Side-chain swaps in a minibinder against an Immunity protein 35 domain-containing protein

The target was an Immunity protein 35 domain-containing protein from Flavobacteriales.

Target sequence: MNLTEKEAIELGLKIMKDISFLFDESDNIIAVYTDKSETKVISNNSWLVGFPYGKEDYGRNVGANLIIDDELKKGIDISFRNGSITLGYDEEKDKYFVAKKFP

Starting binder sequence: MKAKDWLFKLLEAGEGITKESIKKGQVILNYLIQNPQNAKIFRKKLEKQVAKLAKEHPSEEIEKIKEAIERNDLMEAFTRFEYYKLKLNQ

Predicted complex (target, then binder):
Amino acid sequence: MNLTEKEAIELGLKIMKDISFLFDESDNIIAVYTDKSETKVISNNSWLVGFPYGKEDYGRNVGANLIIDDELKKGIDISFRNGSITLGYDEEKDKYFVAKKFP
Amino acid sequence: MKAKDWLFKLLEAGEGITKESIKKGQVILNYLIQNPQNAKIFRKKLEKQVAKLAKEHPSEEIEKIKEAIERNDLMEAFTRFEYYKLKLNQ
Repeated sequence: MNLTEKEAIELGLKIMKDISFLFDESDNIIAVYTDKSETKVISNNSWLVGFPYGKEDYGRNVGANLIIDDELKKGIDISFRNGSITLGYDEEKDKYFVAKKFP
Repeated sequence: MKAKDWLFKLLEAGEGITKESIKKGQVILNYLIQNPQNAKIFRKKLEKQVAKLAKEHPSEEIEKIKEAIERNDLMEAFTRFEYYKLKLNQ
């Protein structure tokens, strides 16, 4: 474990700000650590960071789920109700950007 | 404790359910069900727990949970099940 929970949340907040992703700031942000034995898509251990938004609607408004690679200390992608985002990172500007959207 | 084990323990819990624990479970479940084998295992465990709760607390909400499982909407089924347990303990 390279990032602490606090650091994972702070990085997640920076990422969401960099890409202007809106979420409900009045709710708690959820951070869950996963080891690579639990993942299929990411080769490294990761933080799952959940950003709630909208009213609870029996799991339909579960929020945005950000994957942060713990070894690279980088945001990888975001999944949400109506799609997903693949993240890019500009090292010179220290800014994340939307590399791809689905759909 | 691994995130998957935590989620299964929440599913089996009869009390101590909170809105915060349900939200954490939703984060984990969203990730877990992207793997088809994990989704199958979770579905079977959920069905078992729903059947147990239905024996003691039959209701319209139990039927809604079962209908969500039939549609393979495991997130809705999980969410309804956990909130129903929370309601029963209040």

All structures and binding effects described here were computed rather than measured.

1. Grafting Y31H/E76H onto the starting binder improved its predicted grip on the target. Y31 had rested against target T39, L48 and I67; the smaller histidine traded I67 for V41 and hydrogen-bonded to T39. E76 had only grazed target Y58, whereas H76 hydrogen-bonded to its backbone and to target R60. Either set of polar contacts could have helped, and the pair was kept in what became the working design.

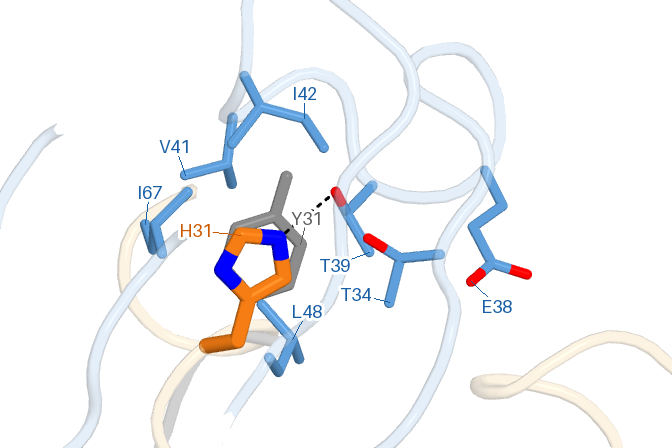
Y31H near target T39, V41, L48 and I67, with the old side chain gray, the new one orange and target residues blue. These views use one predicted model apiece and draw its polar contacts as dashes; the text counts only contacts that most of the models share.

2. K24S/L32K was predicted to render the binder far less potent at binding than the working design. K24 had lain across target I30 and V32, and L32 against target T39. The variant could not be placed reliably, so its contacts were unknown, though serine plausibly lacked the long aliphatic stem needed to cover that hydrophobic patch. Neither swap was kept.

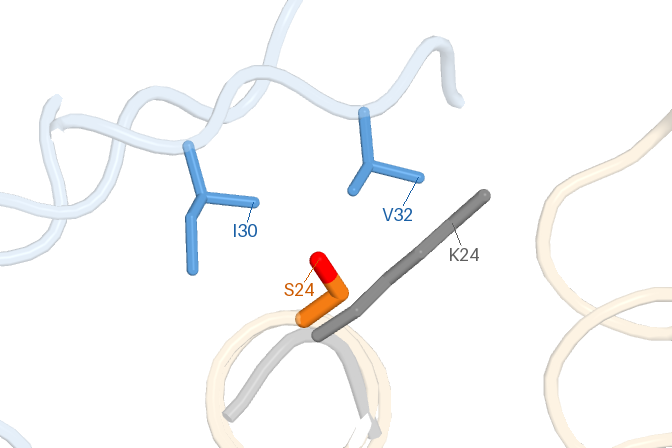
K24S beside target I30 and V32.

3. The computed effect of I28V/Q34Y on binding was strongly negative. Binder position 28 still met target V32, and position 34 still met target V41. Elsewhere, hydrogen bonds to the backbone of target E38 and T39 were reshuffled, and binder H31 left V41. These modest shifts did not explain so large a drop, and the working design stood.

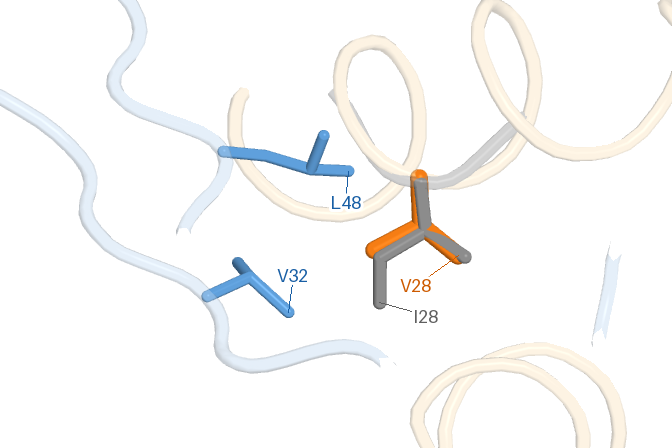
I28V with target V32 and L48.

4. With Q34K/N35D in place, predicted binding was stronger than for the working design. K34 preserved the contact with target V41 and reached target S79 with a hydrogen bond. N35 had bonded to the backbone of target T39; D35 bonded to T39 and the backbone of target K40, and lay against that lysine, whose charge should suit a carboxylate. Both swaps were carried forward, their separate contributions unresolved.

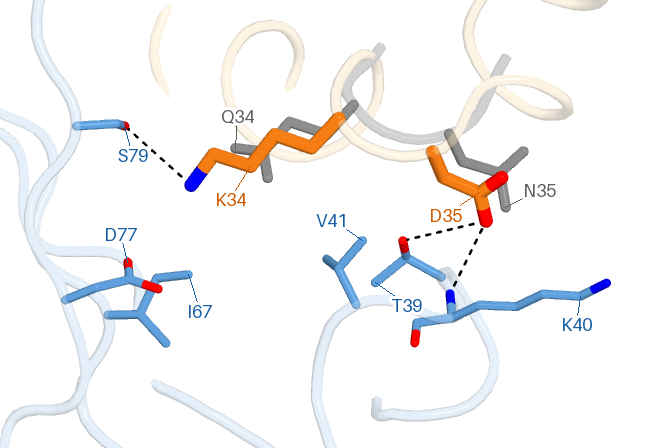
Q34K and N35D among target T39, K40, V41 and S79.

5. In the V27P/M75E design, the modeled association with the target was far weaker than in the working design. V27 had sat against target I30 and L48, but proline met target N65 instead and, having no amide hydrogen, probably strained the binder's second helix. E75 gave up nearly all of methionine's contact with target G59 and V62. Binder N30 also lost its hydrogen bond to target S79, and the pair was dropped.

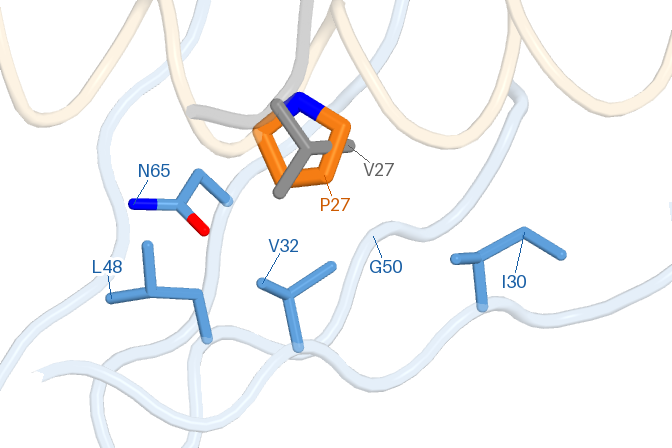
V27P facing target I30, L48 and N65.

6. When I28E/M75Y was modeled, the complex was greatly destabilized relative to the working design. I28 had covered target V32, and M75 target G59 and V62, but no dependable arrangement emerged for the variant. A charge against valine or a bulky ring in place of flexible methionine could each have been responsible. Both were discarded.

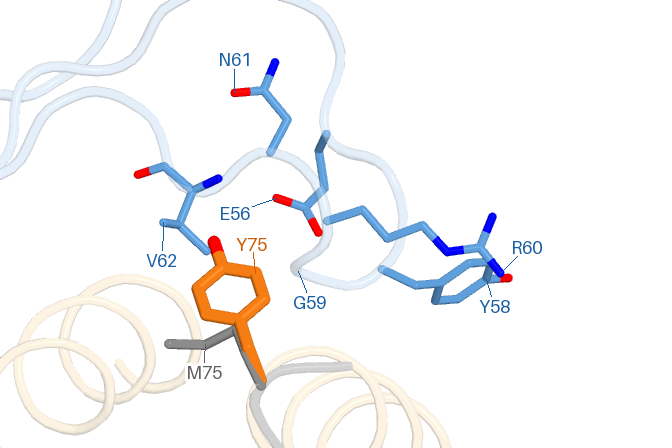
M75Y, with the variant laid onto the earlier design's pose, near target G59 and V62.

7. Grafting K4H/L32M onto the working design left its predicted grip essentially unchanged. Binder position 4 hydrogen-bonded to target E38 through its main chain, which histidine could do as well as lysine. L32 had by now only skimmed E38, and M32 found no lasting partner. Neither side chain seemed critical, and the swaps were not retained.

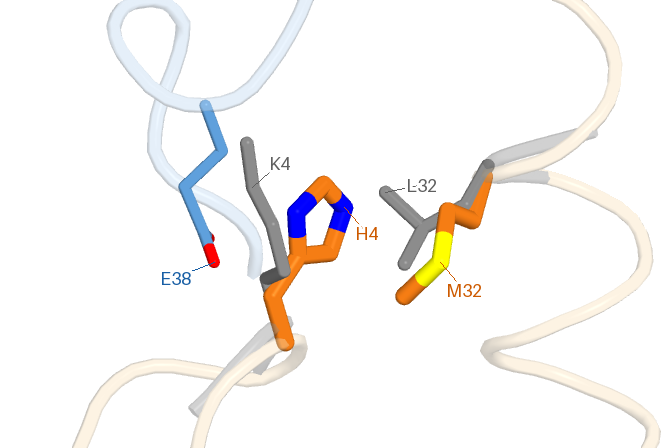
K4H and L32M around target E38.

8. Q26R/H76E was predicted to leave the binder about as potent as the working design. R26 exchanged contact with target V62 for a salt bridge to target E56, while E76 forfeited histidine's hydrogen bonds to target Y58 and R60. Binder D73 also paired with target R81. Gains and losses may have cancelled, and the working design stayed as it was.

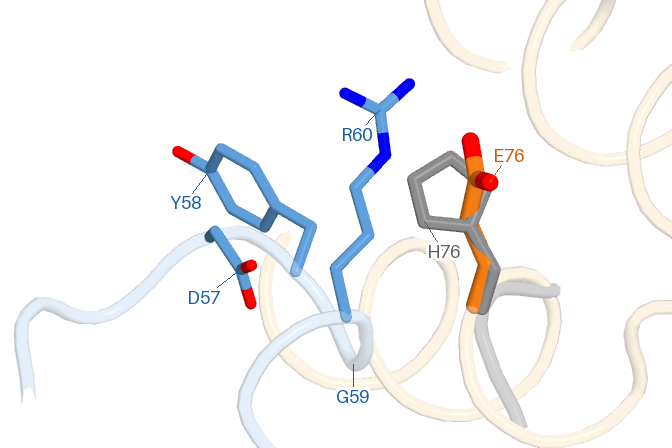
H76E alongside target Y58, G59 and R60.

9. The computed effect of A3P/Q26R on binding was roughly neutral. Proline lost alanine's main-chain hydrogen bond to target E38 but settled against target V32 and T34. R26 again bridged to target E56, and again the design was no better, suggesting that this ion pair added little overall. Neither swap went forward.

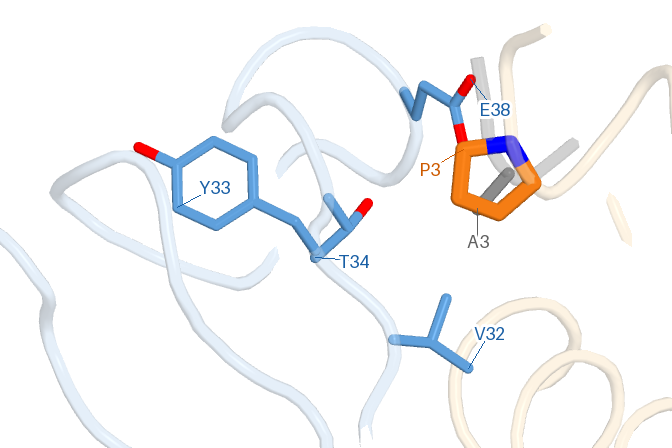
A3P near target V32, T34 and E38.

10. With K2S/N38D in place, predicted binding was weaker than for the working design. S2 stayed against target E38 but lost lysine's hydrogen bond to target S37. Binder N38 had bonded to the backbone of target E38; aspartate lost that bond and brought a negative charge near the glutamate. Binder D35 also let go of its hydrogen bonds to target T39 and K40. The pair was set aside.

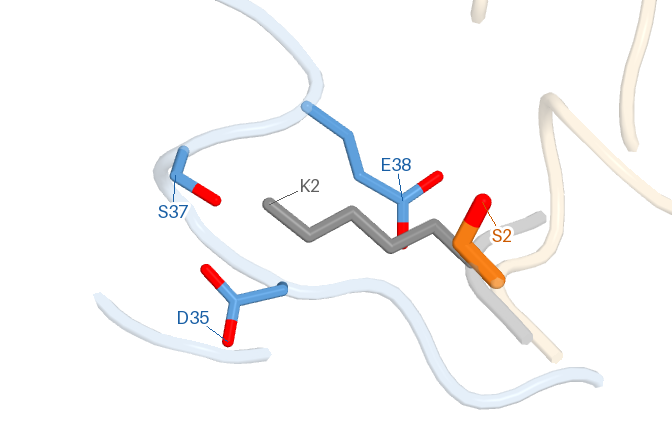
K2S beside target S37 and E38.

11. In the H31F/K34D design, the modeled association was far weaker than in the working design. F31 kept histidine's contacts with target T39, I42 and L48 and added T34 and I67. D34 still touched target V41 but lost the hydrogen bond to target S79, and its reversed charge may have been unwelcome near target D77. Broader contact by the ring did not rescue the design, which was dropped.

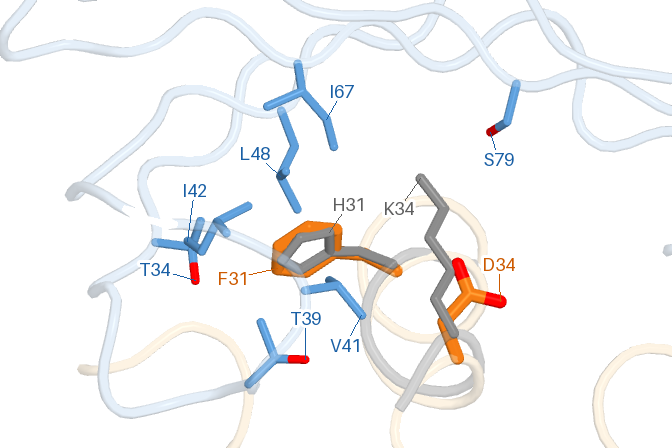
H31F and K34D among target T39, V41, L48, I67 and S79.

12. When K23R/H76R was modeled, the complex was stabilized relative to the working design. R23 remained against target I30 and exchanged a salt bridge with target D27 for a hydrogen bond to the backbone of target G50. R76 gave up histidine's bonds to target Y58 and R60 and paired with target E56, despite the nearby positive charge of target R81. Arginine's reach and guanidinium donors plausibly suited both sites, and both swaps joined the working design.

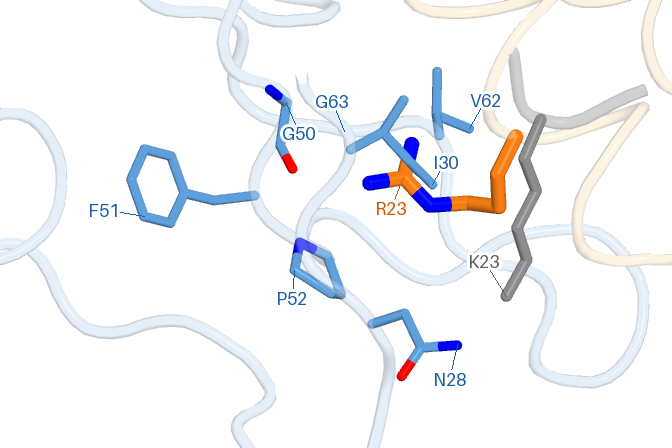
K23R with target I30, G50 and P52.

13. Grafting R23K/R76E onto the working design loosened its predicted grip. K23 returned to target D27 and lost the backbone bond to target G50, while E76 could not pair with target E56 and merely brushed target Y58. This supported keeping the arginines, though it did not show which mattered more.

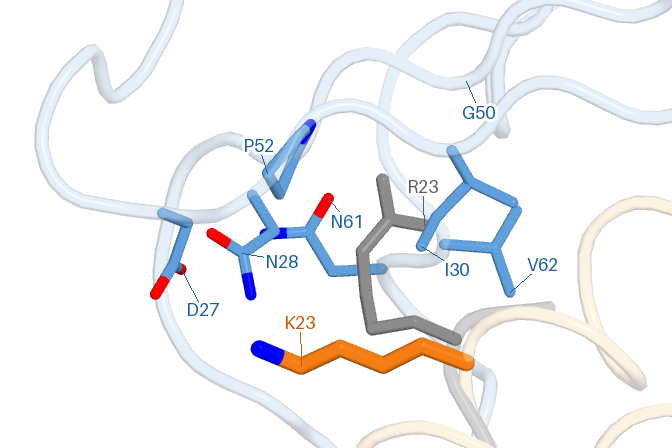
R23K near target D27, I30 and G50.

14. K4Y/Q26K was predicted to render the binder less potent than the working design. Y4 retained the main-chain bond to target E38 and leaned on E38 and T39. K26 preserved glutamine's bond to the backbone of target N61 and added a salt bridge to target E56. Contacts were gained, so they offered no clear explanation, and the pair was not kept.

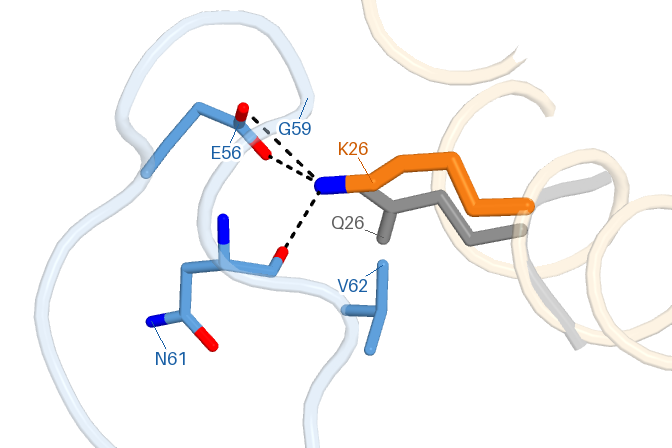
Q26K beside target E56, N61 and V62.

15. The computed effect of E20D/K34Y on binding was negative. E20 had hardly reached target N28 and I30, whereas D20 hydrogen-bonded to N28. Y34 stayed on target V41 but lost the bond to target S79. Tyrosine here had also accompanied a decline in design 3, making it the likelier culprit, although it was never tested alone. The working design was unchanged.

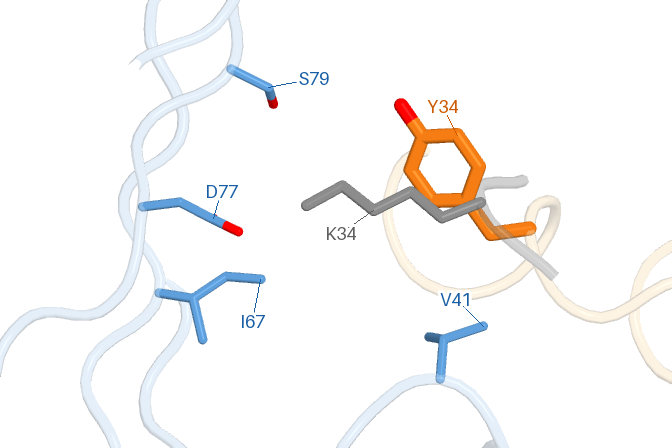
K34Y with target V41, D77 and S79.

16. With E20L/Q26T in place, predicted binding was about the same as for the working design. L20 made fuller contact with target N28 and I30 than glutamate had, while the shorter T26 lost the bond to the backbone of target N61. Binder M75 also slipped off target V62. These changes may have offset one another, and neither swap was adopted.

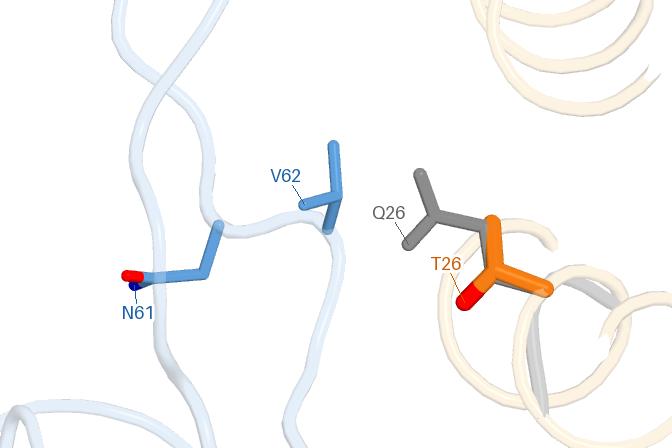
Q26T near target N61 and V62.

17. In the H31F/D73E design, the modeled association was weaker than in the working design. F31 spread onto target T34, V41 and I67, but binder K34 lost its bond to target S79. E73, although still acidic, did not maintain aspartate's salt bridge to target R81, suggesting that side-chain length mattered in this binder loop. Either loss could have contributed, and both swaps were discarded.

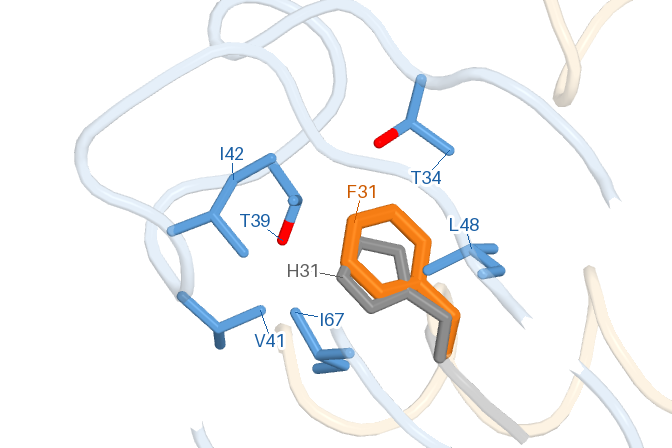
H31F among target T34, T39, V41, I42, L48 and I67.

18. When K2S/D73S was modeled, the complex was destabilized relative to the working design. S2 again lacked the hydrogen bond to target S37, and S73 had no charge with which to hold target R81. Both losses echoed earlier declines, consistent with useful roles for these loop residues, and the swaps were not kept.

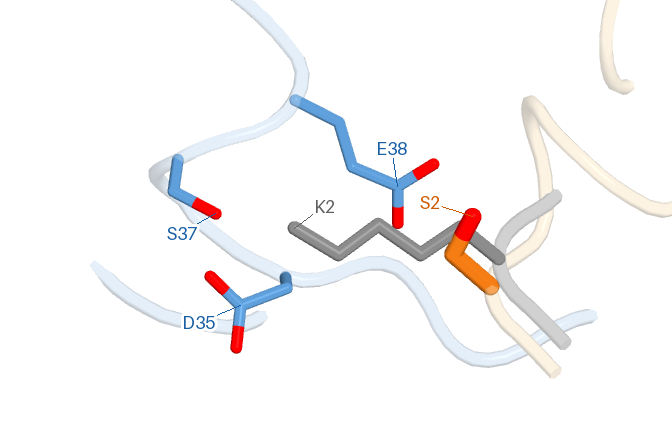
K2S with target D35, S37 and E38.

The best design overall was design 12, which differed from the start by K23R/Y31H/Q34K/N35D/E76R and was predicted to bind far better, with a confidently modeled interface.

Final binder sequence: MKAKDWLFKLLEAGEGITKESIRKGQVILNHLIKDPQNAKIFRKKLEKQVAKLAKEHPSEEIEKIKEAIERNDLMRAFTRFEYYKLKLNQ

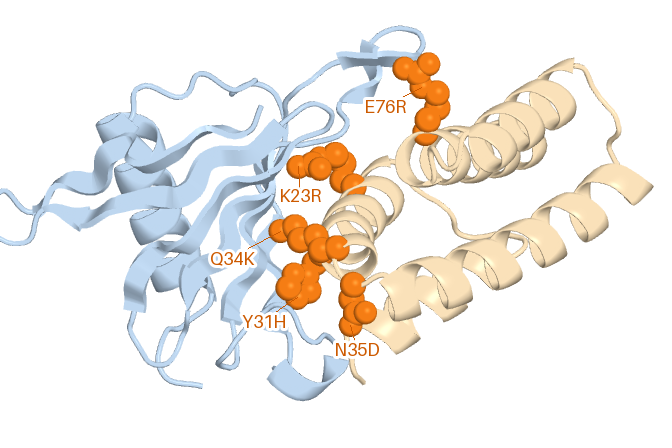
The whole final complex, with the target pale blue, the binder pale orange and side chains that differ from the start as orange spheres.

The predictions favored a binder whose second helix covered target I30, V32 and L48 with aliphatic surface, supplied by V27, I28 and the stem of K24. Around this patch they favored side chains that combined packing with polarity: R23 reaching the backbone of target G50, N30 bonding to target N65 and S79, H31 against target T39, I42 and L48, and K34 spanning target V41 and S79. In the loops, the preferred residues were K2 for target S37, D35 for the backbone of target K40, and D73 for target R81. The fifth helix contributed M75 against target V62, with R76 and R80 pairing with target E56 and D57.

Because swaps came in pairs, each preference remained an inference. The predictions disfavored designs with proline at binder position 27, shortened side chains at 2, 24 or 28, glutamate at 28 or 75, phenylalanine at 31, tyrosine at 34 or 75, aspartate at 34, or a replacement for D73. Binder positions 3, 4, 20, 26 and 32 tolerated some changes, but extra contacts alone were no assurance of stronger predicted binding.